# Reviewing a minibinder against a DUF6194 domain-containing protein

Target, a DUF6194 domain-containing protein: MTQDEIISFVAAMDGVLTLRPAPGDGSPDVAWGDTFFYYAPDGVVPAAAQPFATIVTKNLPGDATSRLDRPDAHRVNIAAGKEEFTRWTGRPPGGREPATTAPAADDTVVAHPVYAAAGWLAVVNPGPRTRTATAELLSTAHRLARARHERRPGPSGG

Starting 83-residue minibinder: MDEFDKLIAEALGMSIEEFEEFIKDLIEEFKKIFKNGDEEETERLLSLFVKKLKKRGVPAVKAAIIFQYYYPRLVELLKKEQE

Modelled complex:
């Protein structure tokens, strides 16, 4: 899946706010080229809720494990929840990470290198092996994010 | 301390000294509830991170975006406090 395919797929879901930081919008340059997907039916980036999915396009200092310095490389990060995390990784979130969770191969669903304890999965350059799984995981993350939003104190389900 | 911390401090409009004080204050408060960085803890940390930066004049959206990039470092620091 290209980035544009992922963005179009997720943006069509109910209540999704797609944030694409870019030069000139006041966002920090570390974020330029990345994409954030929020369940935010009011159109406002939540201050107290995580995005349910992101697309990152650059290695960070000290984290080149996804090899995102290749042309058009991207990693889709998905807040897939405990059930999907366990299904794909064989372990519940919040446990010990395997000592050899090394650089992810392309087109492979893996535990997120940083957010695994929070139930996040990742796919570098989704391709034929993971296209269907990536779409299903994104849909699950959206459903879970909507459910969390509807449970939040204060705002009526609006 | 490292180049990434400098990049984040610059993104926030802080001197490295101001940034270090902010991080120290945040870690001191959050270490009392941190366990393993599960979903609930991560959302609470995000909320506290944004709240403290808003008091320092950083727009909430900017703070929320920057959290996504600095979170790995925060987890490292919080795990050190558990030793």
């Amino acid at each position: 899946m290209t980035q544009d395919e992922i963005i179009s797929f997720v943006a069509a879901m109910d209540g999704v706010l797609t944030l694409r930081p870019a030069p000139g919008d006041g966002s920090p340059d570390v974020a330029w080229g990345d994409t954030f997907f929020y369940y935010a039916p009011d159109g406002v980036v939540p201050a107290a809720a995580q995005p349910f999915a992101t697309i990152v396009t650059k290695n960070l200092p000290g984290d080149a494990t996804s090899r995102l310095d290749r042309p058009d490389a991207h990693r889709v990060n998905i807040a897939a929840g405990k059930e999907e995390f366990t299904r794909w990784t064989g372990r519940p979130p919040g446990g010990r990470e395997p000592a050899t969770t090394a650089p992810a191969a392309d087109d492979t669903v893996v535990a997120h290198p940083v957010y695994a304890a929070a139930g996040w999965l990742a796919v570098v350059n989704p391709g034929p092996r993971t296209r269907t799984a990536t779409a299903e995981l994104l849909s699950t993350a959206h459903r879970l994010a909507r459910a969390r939003h509807e449970r939040r104190p204060g705002p009526s389900g609006g | 301390m490292d180049e990434f911390d400098k990049l984040i401090a610059e993104a926030l409009g802080m001197s490295i000294e101001e940034f270090e004080e902010f991080i120290k204050d945040l870690i001191e408060e959050f270490k009392k509830i941190f366990k393993n960085g599960d979903e609930e803890e991560t959302e609470r940390l995000l909320s506290l991170f944004v709240k403290k930066l808003k008091k320092r004049g950083v727009p909430a959206v900017k703070a929320a975006i920057i959290f996504q990039y600095y979170y790995p470092r925060l987890v490292e620091l919080l795990k050190k406090e558990q030793e």

Binder helix 4 lies across a largely nonpolar target surface that includes Leu19, Pro28, Phe36 and Tyr115. Binder helix 3 meets the target loop around Gln50 and the basic target residues Arg148 and Arg152. All structures here are models, and each effect on binding comes from computation rather than experiment.

## Step 1: D38T

Binder Asp38, in a loop, only grazes target Ala117 and Ala118. Checked in silico, D38T looks like a wash, so the starting design remains the running best. Threonine is equally peripheral. Binder Gly37 gains a backbone hydrogen bond with target Ala118, apparently too little to matter here.

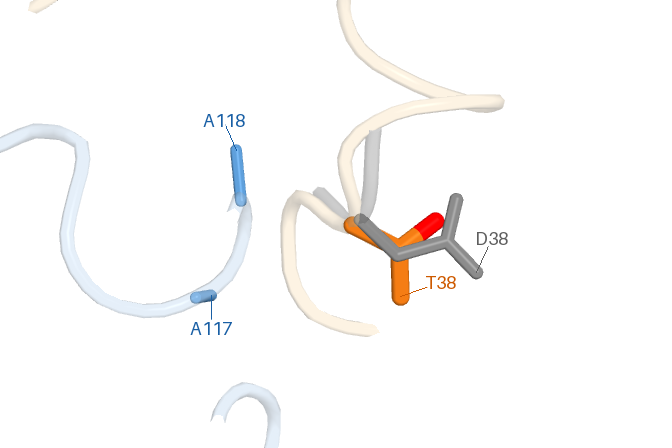
D38T beside target Ala117 and Ala118, with the old side chain gray, the new one orange and target residues blue. In every panel, a dashed line is a polar contact in that particular model; the description keeps to bonds found in a majority of the models.

## Step 2: E40D, E43D and I65M

In the binder, Glu40 has no steady contact, Glu43 forms salt bridges with target Arg148 and Arg152, and Ile65 rests against target Leu19 and Pro28. Together the changes hurt predicted binding and are dropped. Met65 adds target Pro21 and Phe36, but the shorter Asp43 loses the salt bridges, and binder Tyr71 leaves target Val114. These losses may outweigh the added packing.

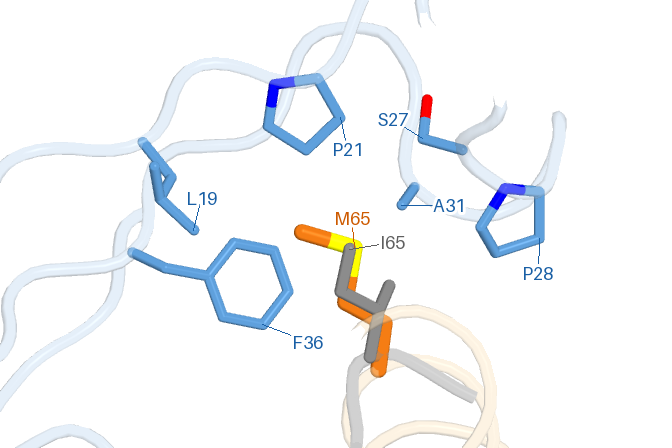
I65M among target Leu19, Pro21, Pro28 and Phe36.

## Step 3: D38T, T42V and E43D

Binder Thr42 sits against target Gln50 and Tyr115, between peripheral Asp38 and salt-bridged Glu43. Relative to the running best, this set is likely neutral for binding and is not kept. Val42 and Asp43 touch the target only lightly. The Gly37 backbone bond and a new contact from binder Phe4 to target Leu60 may compensate.

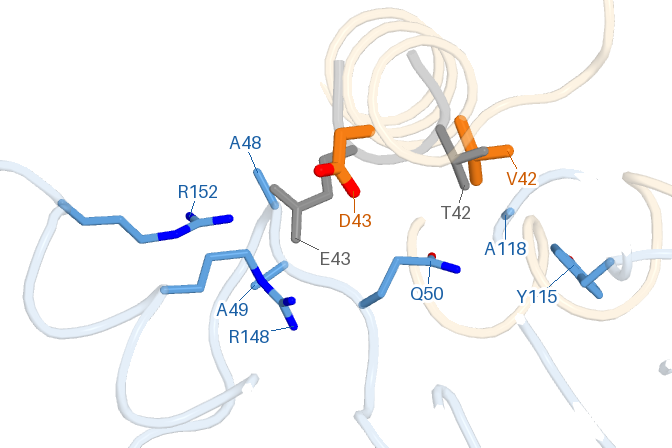
T42V and E43D near target Gln50, Tyr115, Arg148 and Arg152.

## Step 4: D38S, E39Q and T42V

Binder Glu39 forms a salt bridge with target Arg148, while Asp38 and Thr42 have their starting contacts. In silico, the combination looks about even and is set aside. Gln39 hydrogen-bonds to target Gln50, Val42 holds onto target Tyr115, and the Gly37 bond appears again. New hydrogen bonds plausibly offset the lost charge pair.

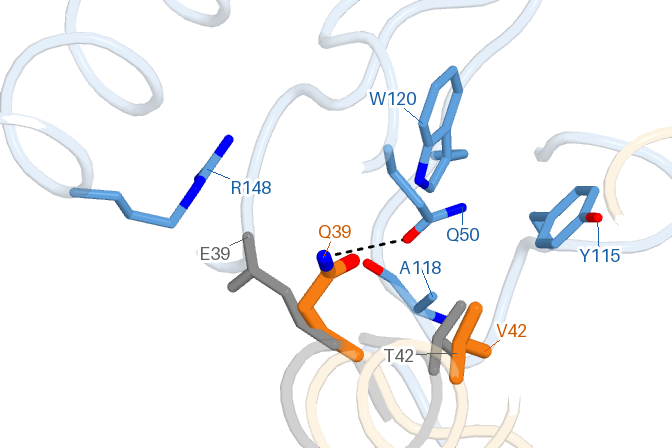
E39Q and T42V near target Gln50, Tyr115, Ala118 and Arg148.

## Step 5: E39Q, S47G and P72G

In the binder, Glu39 pairs with target Arg148, Ser47 brushes target Ala47 and Ala48, and Pro72 leans on target Val114. The changes help predicted binding and become the running best.

The new residues make little contact, but binder Gly37 and Gln68 gain backbone hydrogen bonds with target Ala118 and Tyr115, respectively. Those bonds also appear in step 4, so they cannot fully explain the gain. Removing a proline may let helix 4 settle better, though that change is never isolated.

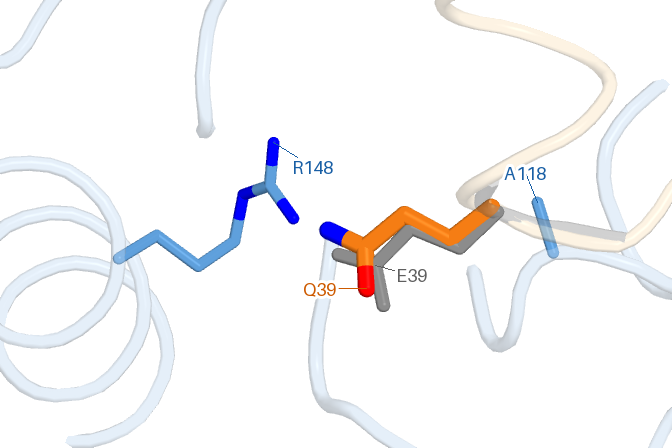
E39Q beside target Ala118 and Arg148.

## Step 6: D38M, L46S and Y69R

Binder Asp38 is still peripheral, and Leu46 covers target Ala48, Ala49 and Gln50. Binder Tyr69 nestles against target Val30, Ala31 and Phe36 and hydrogen-bonds to Asp34. The set is predicted to be strongly detrimental and is discarded.

Arg69 forms salt bridges with target Asp34 and Asp63, but gives up the ring's packing and approaches the like-charged target Arg75. Ser46 trades its packing for a hydrogen bond to target Gln50, and Met38 reaches target Gly94. Lost packing and repulsion are plausible costs.

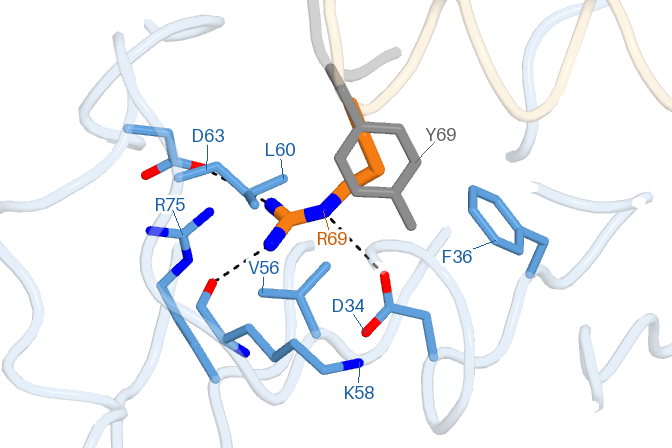
Y69R among target Asp34, Phe36, Asp63 and Arg75.

## Step 7: L46M, V50Y and V61F

Along the target loop, binder Leu46 covers Ala48 through Gln50, binder Val50 grazes Ala47, and binder Val61 meets Val45. In silico, the changes look like a large downgrade and are dropped. Met46 keeps the same partners and Tyr50 presses on target Ala47, while Phe61 shifts to target Leu19, Asp25 and Ser27. The aromatic rings may be too bulky here.

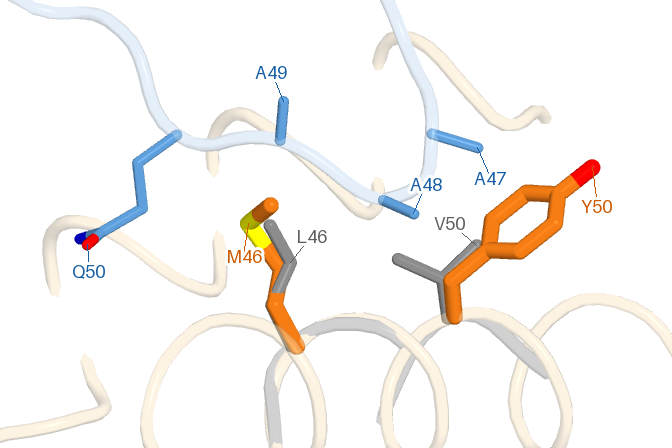
L46M and V50Y along target Ala47, Ala48, Ala49 and Gln50.

## Step 8: D38E, Y69W and Y71F

Binder Asp38 lies at the rim, Tyr69 sits by target Phe36 and Asp34, and Tyr71 rests on target Tyr115. The changes badly hurt computed binding and are not kept. Glu38 stays peripheral and Phe71 keeps its partner. Trp69 still bonds to target Asp34 but loses Phe36, suggesting a poorer fit, although the other changes may contribute.

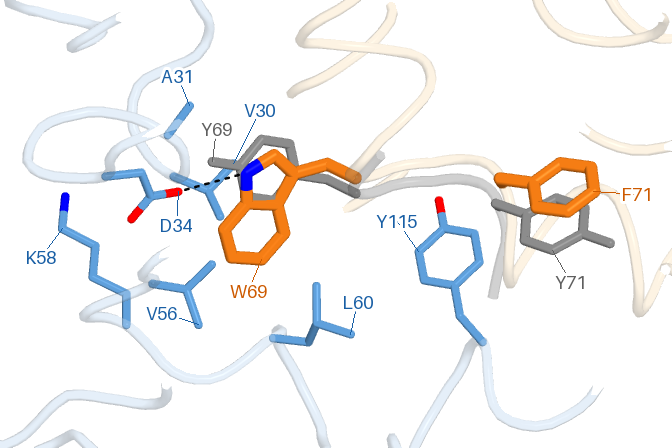
Y69W and Y71F near target Val30, Ala31, Asp34 and Tyr115.

## Step 9: E43D

Binder Glu43 forms a salt bridge with target Arg148. Shortening it is likely beneficial for binding, and E43D joins the running best. Asp43 lies against target Ala49 and hydrogen-bonds to the Gln50 backbone, while binder Gln39 gains hydrogen bonds to target Gln50 and Trp120.

This network seems worth more than the salt bridge. It may depend on the step 5 changes, since the earlier sets containing E43D bring no gain.

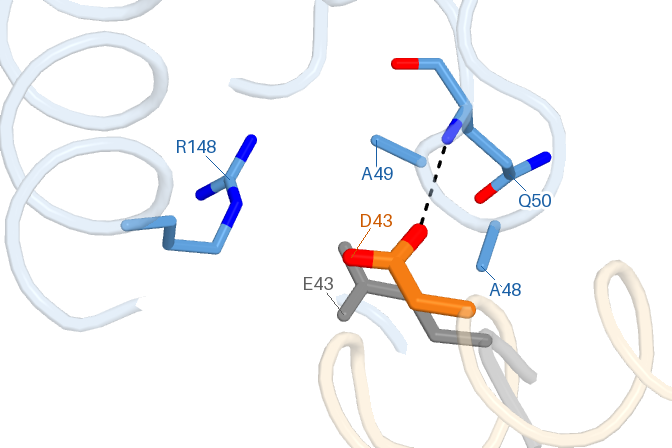
E43D near target Ala48, Ala49, Gln50 and Arg148.

## Step 10: T42V, G47A and G72A

Binder Thr42 contacts target Gln50 and Tyr115. Binder Gly47 skims target Ala47 and Ala48, as Gly72 does target Val114. Checked in silico, the set looks like a severe downgrade and is rejected.

The new alanines meet target Ala48 and Val114, but Val42 loses target Tyr115 and the Gly37 backbone bond disappears. Because T42V also occurs in neutral sets, crowding by the added methyl groups is a reasonable suspicion.

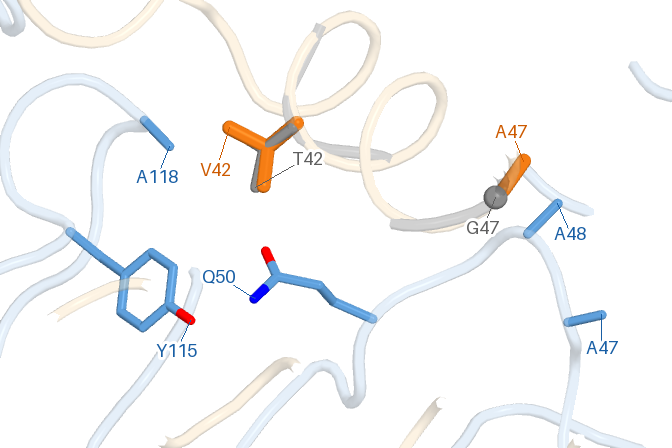
T42V and G47A near target Ala47, Ala48, Gln50 and Tyr115.

## Step 11: L46Q, I65M and I66V

Binder Leu46 covers target Ala48 through Gln50, Ile65 contacts target Leu19, Pro28 and Phe36, and Ile66 touches target Pro28. The changes help modelled binding and are carried forward.

Gln46 hydrogen-bonds to the backbone of target Pro46, Ala47 and Ala49, a natural role for an amide beside an exposed loop. Met65 adds target Pro21, and Val66 keeps target Pro28. Both the polar bonds and the wider packing may help, but I65M also belongs to the losing set in step 2.

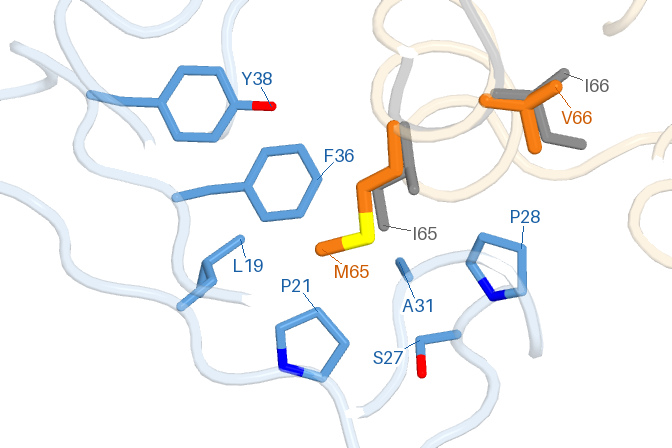
I65M and I66V near target Leu19, Pro21, Pro28 and Phe36.

## Step 12: D43E

Binder Asp43 sits against target Ala48 and Ala49 and bonds to the Gln50 backbone. Relative to the running best, D43E is likely detrimental to binding and is dropped. Glu43 regains salt bridges with target Arg148 and Arg152, but binder Gln39 loses its bonds to target Gln50 and Trp120. As in step 9, the shorter acid appears to suit the loop network better.

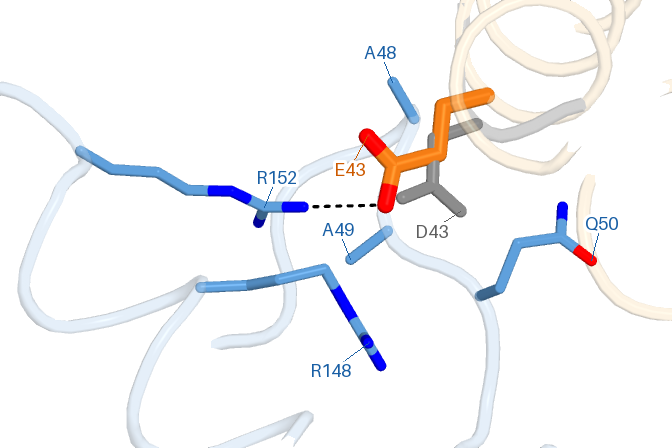
D43E near target Ala49, Gln50, Arg148 and Arg152.

## Step 13: K62S

Binder Lys62, on helix 4, leans on target Pro28. In silico, K62S looks like a wash, so lysine stays. Serine keeps the contact, suggesting that neither length nor positive charge matters much here.

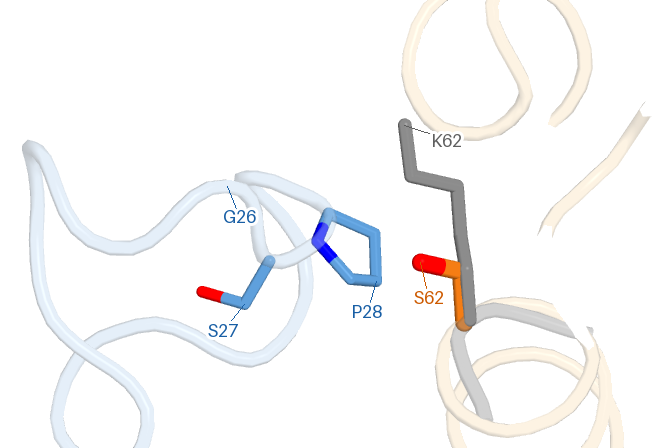
K62S beside target Gly26, Ser27 and Pro28.

## Step 14: E3W, V61L and A64I

Binder Glu3, on helix 1, grazes target Pro61. Binder Val61 rests on target Val45, and Ala64 brushes target Tyr38 and Val45. The changes sharply hurt predicted binding and are discarded.

Trp3 settles on target Pro61 while binder Leu7 loses it, and Ile64 makes only glancing contacts. Leu61 moves from target Val45 to Leu19, echoing step 7. Extra bulk may disturb the target loop, where binder Asp43 and Gln46 both lose contacts.

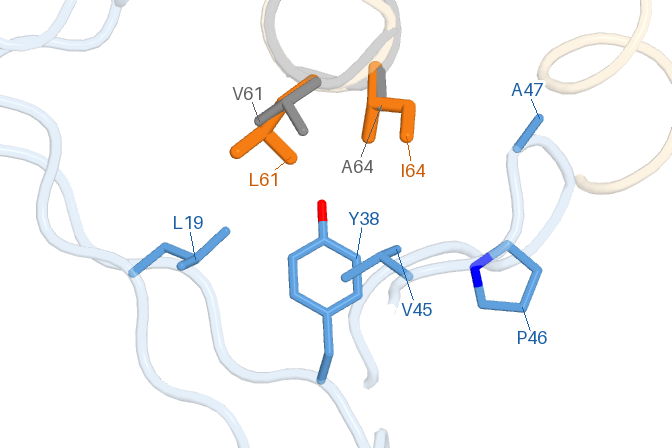
A64I and V61L near target Leu19, Tyr38 and Val45.

## Step 15: D38N, D43E and M65L

Binder Asp38 remains at the rim, Asp43 holds the target Gln50 backbone, and Met65 spans target Leu19, Pro21, Pro28 and Phe36. The set is predicted to weaken binding and is not kept. Asn38 changes little, Leu65 loses target Pro21, and Glu43 touches target Gln50 without the backbone bond. Binder Gln39 loses the same bonds as in step 12, so D43E probably contributes.

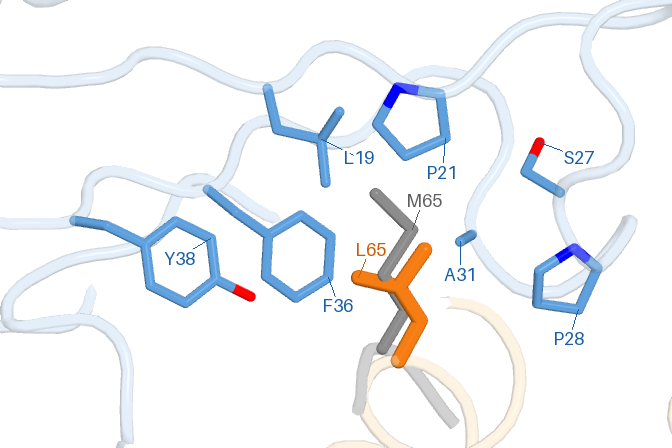
M65L among target Leu19, Pro21, Pro28 and Phe36.

## The design with E39Q, E43D, L46Q, S47G, I65M, I66V and P72G

The overall best comes from step 11: MDEFDKLIAEALGMSIEEFEEFIKDLIEEFKKIFKNGDQEETDRLQGLFVKKLKKRGVPAVKAAMVFQYYYGRLVELLKKEQE

It is predicted to bind far better than the start, and its interface is modelled with confidence.

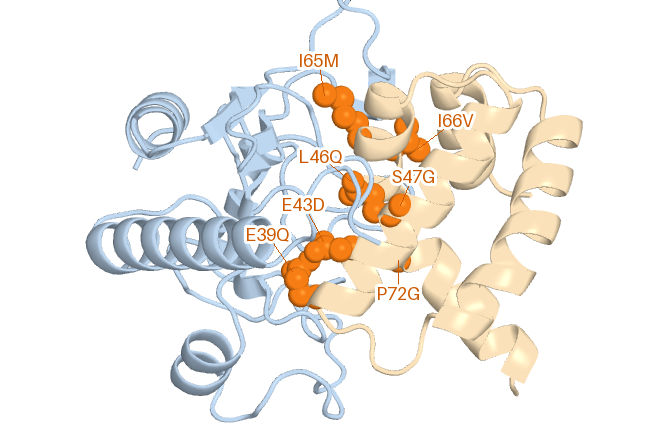
The final complex, with the target pale blue, the binder pale orange and side chains that differ from the start as orange spheres.

## What this target wants

On binder helix 3, the predictions favor polar side chains that hydrogen-bond to the target loop from Pro46 to Gln50. Binder Asp43 has the clearest support, beating glutamate in single changes in both directions. Glutamines at binder positions 39 and 46 complete the network, with Thr42 packed alongside.

On binder helix 4, they favor nonpolar coverage of target Leu19, Pro21, Pro28 and Phe36, supplied by Met65 with Val66 beside it. Binder Gln68 bonds to target Gln50 and Tyr115, Tyr69 combines ring packing with a bond to target Asp34, and Tyr71 covers target Val114 and Tyr115. Binder positions 38 and 62 tolerate small polar replacements.

The predictions disfavor trading the loop network for salt bridges to the target's arginines. On weaker evidence from combined changes, they also disfavor replacing binder Tyr69 with arginine or tryptophan, enlarging Val61, and filling in the glycines at binder positions 47 and 72.